# Side-chain swaps in a minibinder for molybdopterin synthase

Target, the molybdopterin synthase catalytic subunit from Bacteroidota (possibly one domain of it): MTHQILLSETALSIDETYQYLQDPEAGGICLFVGTIRNKNQHKDVEHLTMEAYSAMAKKQMERIANEAATQWPIRKISVSHRTGKLEIGDIAVIIGVCSVHRAEAFKACEWLIDTLKQEVPIWKNEFYTDGSAWLVPHP

Starting binder, 86 residues: EENYTFEFTRERVGGGTRKKLTITLNDGRRVILRDRLELLDPEFADLPPEKRPAYKVTVISKDGEERVEYFNSFKDAERFVDRQLQ

Structure prediction before any mutation:
């Protein structure tokens, strides 16, 4: 298994993730693309920021990629997360997995996004059109 | 290769949760980065968001002494924590 980890202040590329996941021995690719929605907590979202403790976040992203490969026979894993200011519709995260058979790709991809949200030190701050903010800090 | 370990967790606090990064240094110190100060810090509980700091860093010495620093931006909190890890 090989992996690719990215924290980026610039737009994430689905095409670059897909190109990395090309493997002539793999018959399945699973991608999860997390985007920014225009509503949260019954309010209209204006924008948000994603802050990561970069060195530690990269280490956790690498650790969870390696952990996924101990659970399923995965050939490649790509974990990419956007940081900084994001607008509605921007891609916040791309998880990509390729494997010989599709079942492992689906399972690993779902496990990876769930685990990333729990264990990778990334803080999300939402700013609403009424001037309120969800996290920093929620009033 | 690092002189520390770390754990990222979510704490349940009353009716909410907050994110906590706990760093344990090999020399026995701990550094804790927290958000959502209105949930645990009573001096901030009733303040509007623009009147309170966004992040709190607690440095705990080997002997249990605590030093607390507050920050309005994540980057400033991160720089402070990085200096503790040196």
């Amino acid at each position: 298994m090989t992996h690719q980890i990215l924290l980026s202040e610039t737009a994430l590329s689905i095409d670059e993730t897909y190109q990395y996941l090309q493997d002539p021995e793999a018959g399945g690719i699973c991608l999860f693309v997390g985007t920014i929605r225009n509503k949260n907590q019954h309010k209209d979202v204006e924008h948000l920021t994603m802050e990561a403790y970069s060195a530690m976040a990269k280490k956790q992203m690498e650790r969870i990629a390696n952990e996924a490969a101990t659970q399923w026979p995965i050939r490649k894993i790509s974990v990419s997360h956007r940081t900084g200011k994001l607008e509605i519709g921007d891609i916040a995260v791309i998880i990509g997995v390729c494997s010989v058979h599709r079942a492992e790709a689906f399972k690993a991809c779902e496990w990876l996004i769930d685990t990333l949200k729990q264990e990778v030190p990334i803080w999300k701050n939402e700013f609403y059109t009424d001037g309120s903010a969800w996290l920093v800090p929620h009033p | 290769e690092e002189n520390y370990t770390f754990e990222f967790t979510r704490e349940r606090v009353g009716g909410g949760t907050r994110k906590k990064l706990t760093i344990t240094l090999n020399d026995g110190r701990r550094v804790i980065l927290r958000d959502r100060l209105e949930l645990l810090d009573p001096e901030f509980a009733d303040l509007p968001p623009e009147k309170r700091p966004a992040y709190k860093v607690t440095v705990i010495s080997k002997d249990g002494e605590e030093r607390v620093e507050y920050f309005n931006s994540f980057k400033d909190a991160e720089r402070f924590v990085d200096r503790q890890l040196q």

The site centred on the target's Tyr53, Met56 and Trp123 and the stretch from Lys117 to Ile122. The binder covered it with a sheet and a helix. From its first strand, Phe6 lay against target Met56 and Phe8 against target Pro121 and Trp123. Leu21 on the second strand and Phe74 on the helix each reached both target Tyr53 and Trp123.

All structures and changes in binding described here were computed, and none was measured. Each step swapped binder residues in the best design so far and was compared with it, and the swaps were kept only if they improved on it.

## Step 1: isoleucine in place of Lys19, glycine in place of Val81

The predicted effect was negative. Lys19, on the second strand, had hydrogen-bonded to the backbone of target Ile122 and leaned on target Trp123, while the helix residue Val81 had touched target Tyr53. The variant could not be placed reliably. Isoleucine has no side-chain donor, and glycine removes packing and tends to loosen helices, so either may have mattered.

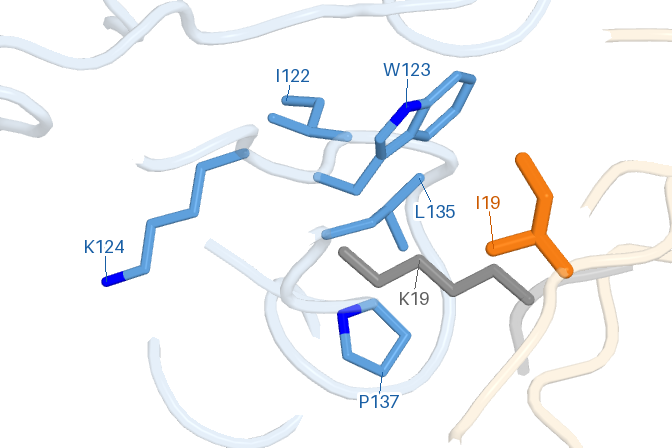
Isoleucine in place of Lys19 near target Ile122 and Trp123, with the old side chain gray, the new one orange and target residues blue. Throughout, dashed lines are the polar contacts of just the one model drawn; the text follows the consensus of the predictions, so the two can differ.

## Step 2: lysine in place of each of Leu21, Glu38 and Glu78

This was a much poorer predicted binder, with no dependable pose. Leu21 had nestled among target Tyr53, Met56 and Trp123, a greasy setting that probably suits a charge badly. Glu78, on the helix, had touched target Tyr53 and hydrogen-bonded to the target's Ser54 backbone. The loop residue Glu38 had no lasting contact.

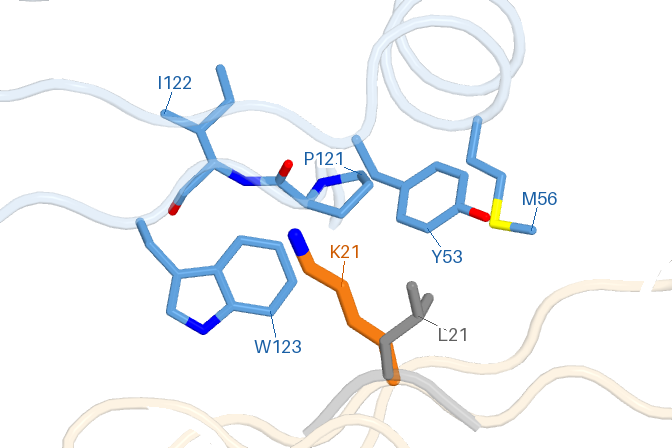
Lysine in place of Leu21 near target Tyr53, Met56 and Trp123, with the variant laid onto the earlier pose.

## Step 3: glutamate in place of Phe6, lysine in place of Asp82

A large predicted loss followed, and the binder's position became uncertain. The Phe6 ring had covered target Met56, Lys59 and Gln60, and Asp82 on the helix had hydrogen-bonded to target Tyr53. Giving up either a nonpolar ring or a hydrogen-bond acceptor could have been responsible.

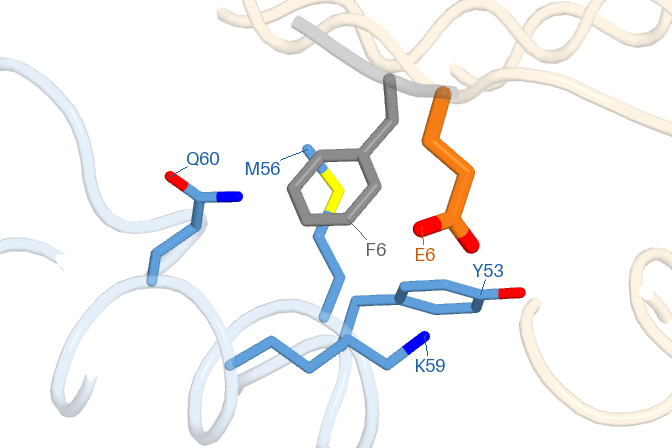
Glutamate in place of Phe6 near target Met56, Lys59 and Gln60.

## Step 4: histidine in place of Arg10, asparagine in place of Asp35, glutamine in place of Glu78

These swaps gave a predicted gain and were kept. On the first strand, Arg10 had hydrogen-bonded to the backbone of target Lys117, whereas His10 rested on target Gln118. Asn35, on the third strand, kept the contact with target Trp123 and added target Leu135. Gln78 stayed on target Tyr53 but dropped the bond to target Ser54, and Asp82 lost its backbone bond to that tyrosine. Neutral amides may sit more easily than acids beside aromatic rings, though no swap was tested alone.

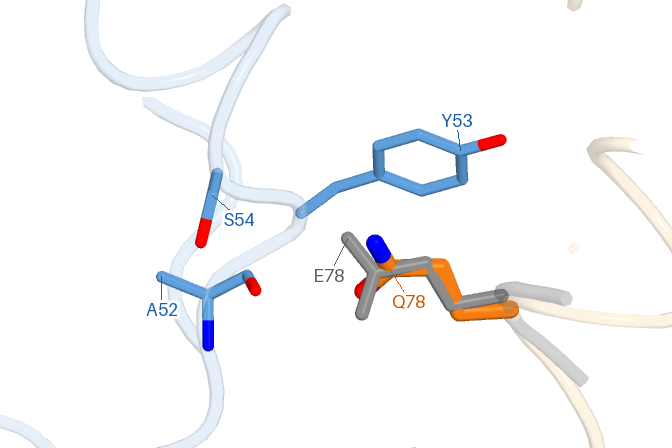
Glutamine in place of Glu78 near target Ala52, Tyr53 and Ser54.

## Step 5: glutamate in place of Tyr55, leucine in place of Phe74

The predicted effect was strongly negative, and no trustworthy pose emerged. Phe74 had spanned target Glu51, Ala52, Tyr53 and Trp123, a surface leucine may be too small to cover. Tyr55, on the fourth strand, had grazed target Glu51, which could repel a glutamate.

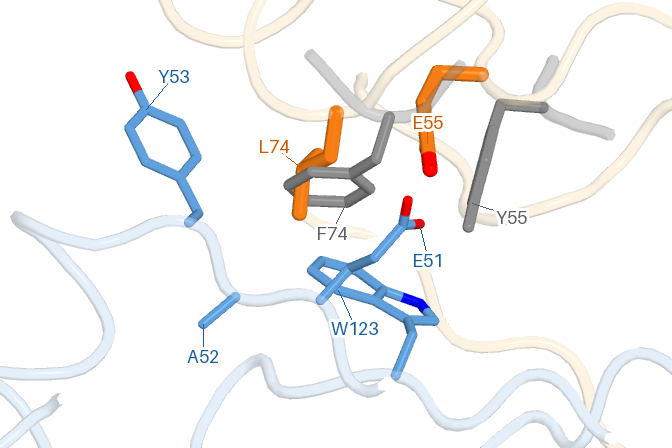
Leucine in place of Phe74 and glutamate in place of Tyr55 near target Glu51, Tyr53 and Trp123.

## Step 6: proline in place of Phe8, glutamine in place of Leu33

The pair made a far poorer predicted binder that could not be positioned with confidence. Phe8 had lain across target Glu119, Val120, Pro121 and Trp123, and Leu33 on the third strand had also touched that tryptophan. Both swaps probably stripped away nonpolar cover, and proline can disrupt a strand as well.

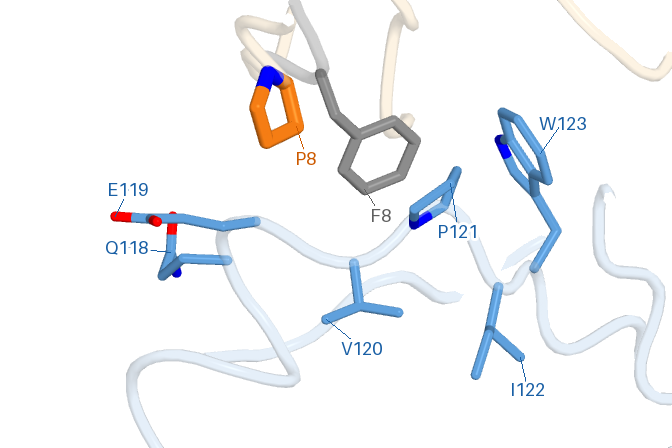
Proline in place of Phe8 near target Glu119, Val120, Pro121 and Trp123.

## Step 7: glutamine in place of Leu21, glutamate in place of Asp82

The predicted loss was large, and the pose was unreliable. Glutamate kept the acid group with which Asp82 had bonded to target Tyr53. Glutamine was the likelier cause, since it brought a polar group into the position enclosed by target Tyr53, Met56 and Trp123.

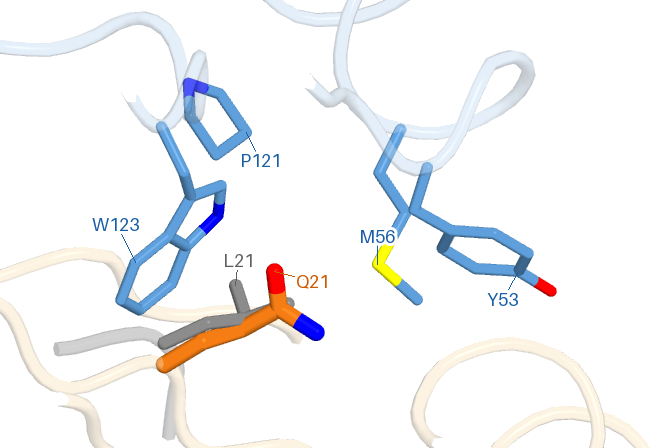
Glutamine in place of Leu21 near target Tyr53, Met56 and Trp123.

## Step 8: asparagine in place of Lys19, tryptophan in place of Tyr55

This was a better predicted binder and became the best design so far. Tyr55 had only brushed target Glu51, but the larger Trp55 settled against both it and target Trp123. Asn19 preserved the lysine's hydrogen bonds to target Ile122 and Trp123 while giving up contact with target Pro137 and His138. The added aromatic packing is a plausible explanation, although the swaps came together.

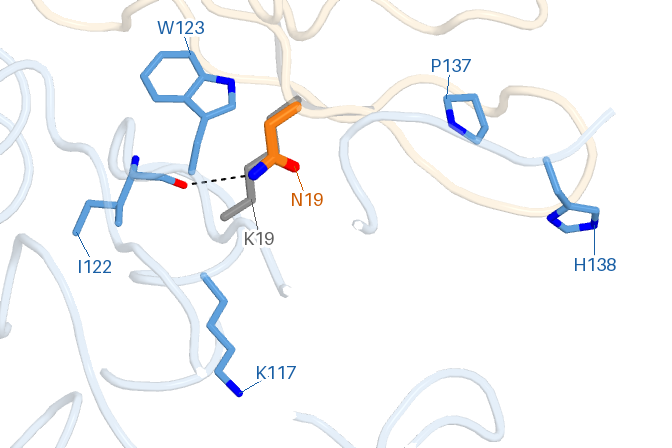
Asparagine in place of Lys19 near target Ile122, Trp123, Pro137 and His138.

## Step 9: asparagine in place of Gly14, glutamate in place of Ser73

Predicted binding was essentially unchanged, so neither swap was kept. Both positions lay in binder loops and had no persistent contact with the target before or after.

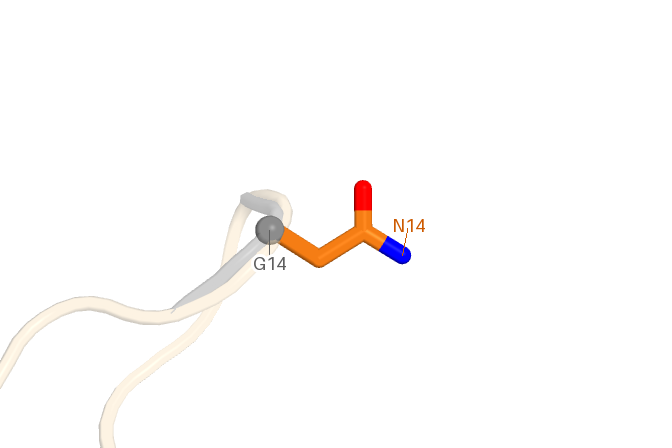
Asparagine in place of Gly14, with no target residue close enough to draw.

## Step 10: tyrosine in place of Phe8, valine in place of Leu21, methionine in place of Gln78

Together these had a strongly negative predicted effect. Tyr8 no longer reached target Trp123, and the shorter Val21 lost target Tyr53, which Met78 still touched. Binder Tyr4 also left target Met56, and Asn19 lost its hydrogen bonds. Even conservative swaps apparently upset the fit at the centre.

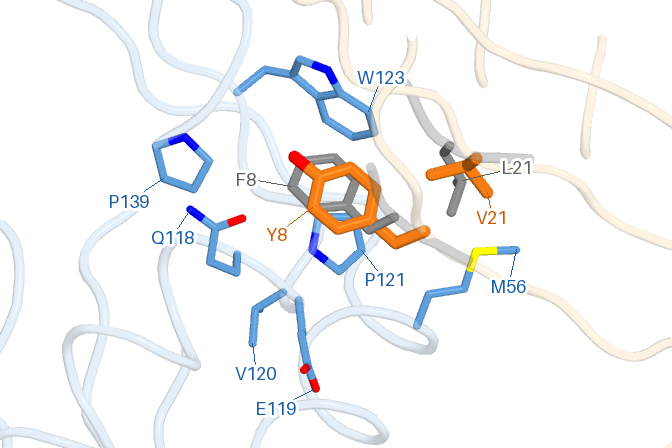
Tyrosine in place of Phe8 and valine in place of Leu21 near target Met56, Pro121 and Trp123.

## Step 11: phenylalanine in place of both Leu21 and Ile23

The outcome was a predicted loss. Both second-strand residues had touched target Met56, and neither ring did. Phe21 lay against target Tyr53, Pro121 and Trp123, and Phe23 against that same tyrosine. Phe6 lost target Lys59 and Phe8 lost target Trp123, suggesting that the extra bulk displaced the neighbouring strand.

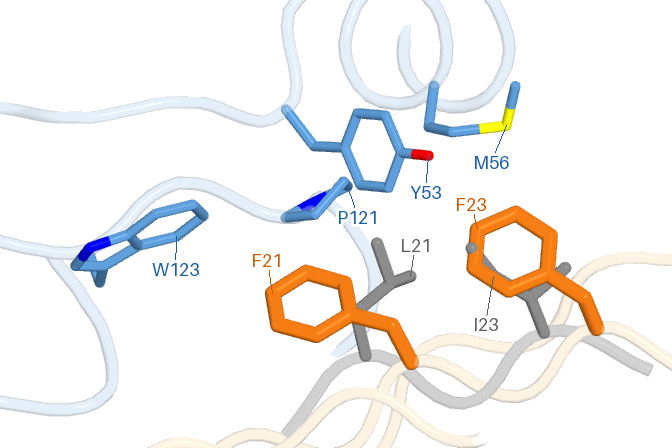
Phenylalanine in place of Leu21 and Ile23 near target Tyr53, Met56 and Trp123.

## Step 12: histidine in place of Gln78, glutamate in place of Asp82

The predicted effect was neutral, and the swaps were dropped. His78 touched target Tyr53 as glutamine had. Glu82 still hydrogen-bonded to that tyrosine, exchanging a backbone bond for some packing. This tolerance strengthened the inference that Gln21 was the problem in step 7.

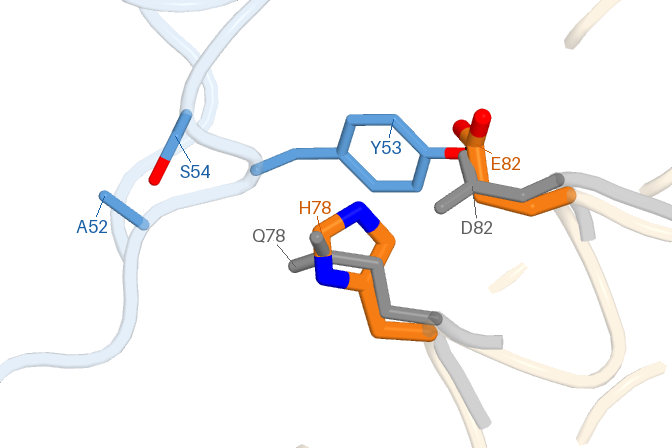
Histidine in place of Gln78 and glutamate in place of Asp82 near target Tyr53 and Ser54.

## Step 13: valine in place of Glu38, methionine in place of Gln78

The variant was a poorer predicted binder. Position 38 stayed clear of the target and position 78 stayed on target Tyr53, so the swapped residues' contacts did not explain it. Elsewhere, Leu33 lost a contact it had made with that tyrosine, and Asn19 lost its bond to target Ile122.

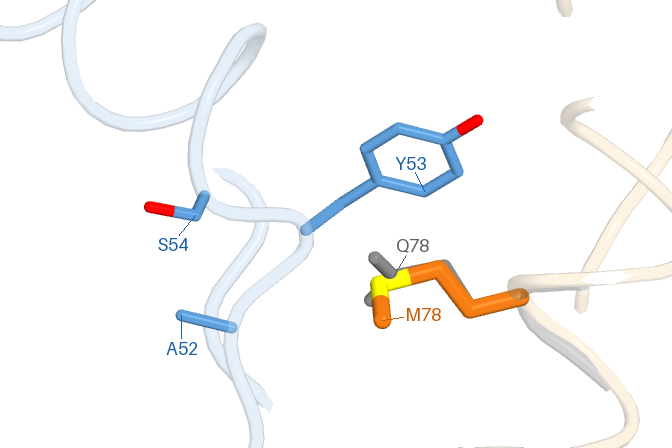
Methionine in place of Gln78 near target Ala52, Tyr53 and Ser54.

## Step 14: glutamate in place of Leu33, alanine in place of Leu37

These brought a large predicted loss. Leu33 had packed against target Tyr53 and Trp123, whereas Glu33 hydrogen-bonded to the tyrosine and packed against the tryptophan alone. In the loop, Ala37 gave up a faint contact with target Leu135, and other contacts were reshuffled. The new bond probably did not repay the cost of holding a charge against these rings.

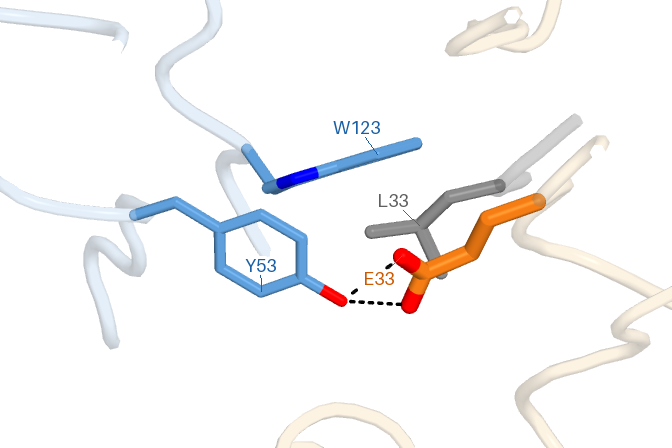
Glutamate in place of Leu33 near target Tyr53 and Trp123.

## Step 15: glutamate in place of Phe8, proline in place of Leu37

The resulting design was a far poorer predicted binder. Glu8 hydrogen-bonded to target Trp123 and still touched target Pro121, but left target Glu119 and Val120 uncovered. Pro37 lost the light touch on target Leu135, and Asn19 lost its hydrogen bonds. An acid seemed a poor substitute for a broad ring, though the proline may have contributed.

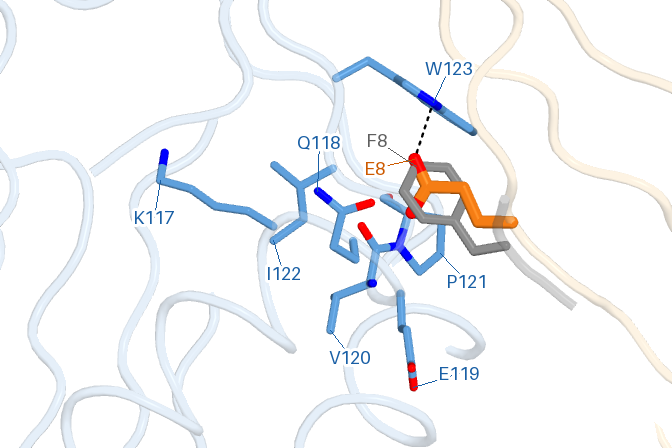
Glutamate in place of Phe8 near target Glu119, Val120, Pro121 and Trp123.

## Step 16: asparagine in place of both Phe8 and Phe74

The swaps had a negative predicted effect. Asn8 stayed on target Glu119 through Pro121 but lost target Trp123, and Asn74 retained only target Glu51. New hydrogen bonds formed from Asn8 to the target's Gln118 backbone and from Gln78 to its Ala52 backbone, but apparently could not make up for the missing aromatic packing.

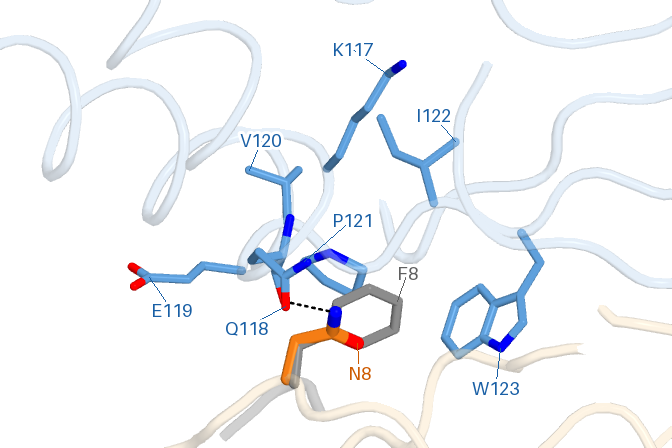
Asparagine in place of Phe8 near target Gln118, Pro121 and Trp123.

## Step 17: arginine in place of His10, glutamine in place of Asn19, tyrosine in place of Trp55

A predicted loss resulted. His10 had by then been hydrogen-bonding to target Gln118, while Arg10 only skimmed target Lys117. Tyr55 touched target Trp134 instead of Glu51 and Trp123. Gln19 bonded to the backbone of target Ile122 and Lys124 but lost the bond to target Trp123. The result was consistent with His10 and Trp55 being useful, without isolating either.

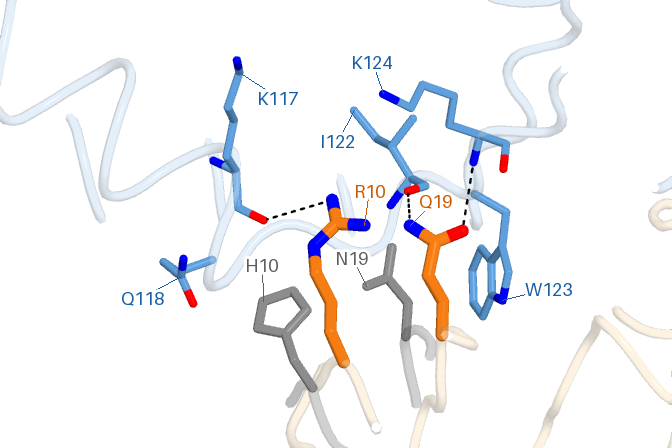
Glutamine in place of Asn19 and arginine in place of His10 near target Lys117, Gln118, Ile122 and Trp123.

## Step 18: valine in place of Thr17, glutamate in place of Arg18

The predicted effect was strongly positive, and both swaps were kept. Neither second-strand position had made steady contact, but Val17 now lay against target Trp134 and Val136, while Glu18 stayed clear. Phe8 gained target Ile122 and His10 gained target Pro137, although Asn19 lost its bond to that isoleucine. Exchanging threonine's hydroxyl for a methyl probably extended the nonpolar interface, but an indirect effect of Glu18 could not be excluded.

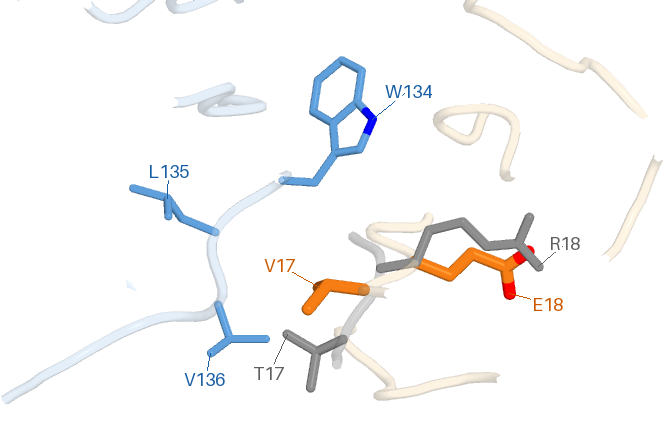
Valine in place of Thr17 and glutamate in place of Arg18 near target Trp134 and Val136, with the old binder laid onto the new pose.

## Step 19: arginine in place of Glu7, valine in place of Arg36

There was no clear predicted gain or loss, and the swaps were not kept. Position 7, on the first strand, stayed off the target, and loop position 36 merely grazed target Trp134 with either side chain.

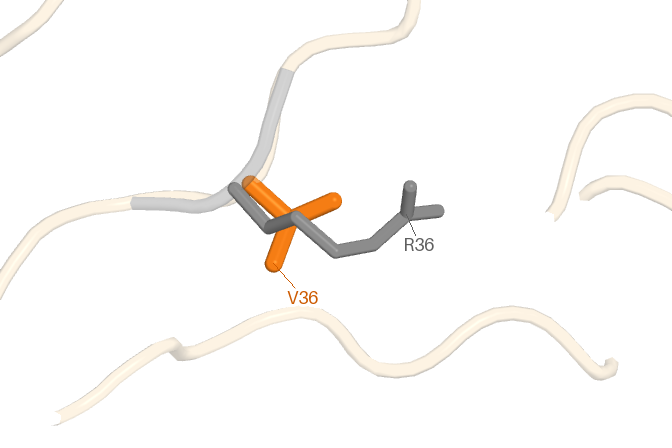
Valine in place of Arg36, with no target residue close enough to draw.

## The final design

The best design overall came from step 18 and carried His10, Val17, Glu18, Asn19, Asn35, Trp55 and Gln78. It was a far better predicted binder than the start, with a confidently modelled interface.

Final sequence: EENYTFEFTHERVGGGVENKLTITLNDGRRVILRNRLELLDPEFADLPPEKRPAWKVTVISKDGEERVEYFNSFKDAQRFVDRQLQ

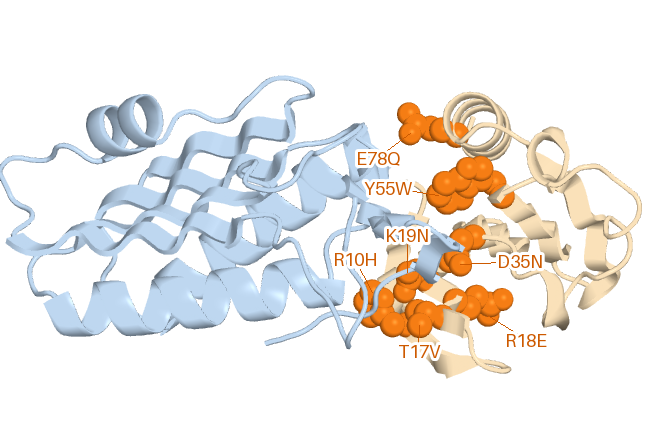
The final complex, with the target pale blue, the binder pale orange and side chains that differ from the start as orange spheres.

## What this target wants from a binder

The predictions favored close nonpolar packing over the target's Tyr53, Met56, Pro121 and Trp123. On the binder, that meant phenylalanine at 6, 8 and 74, and medium-sized aliphatic side chains at 21, 23 and 33. They also favored extending the cover toward target Trp134, with valine at 17 and tryptophan at 55.

Around this core, the favored designs had histidine at 10, neutral amides at 19, 35 and 78, and an acid at 82 to hydrogen-bond with target Tyr53. Binder positions 7, 14, 36 and 73 tolerated the swaps tried.

The predictions disfavored variants with charged or polar residues in the core, even when these formed new hydrogen bonds, and variants that made Leu21 smaller or larger. Because swaps always came in groups, these preferences are inferences from combined effects.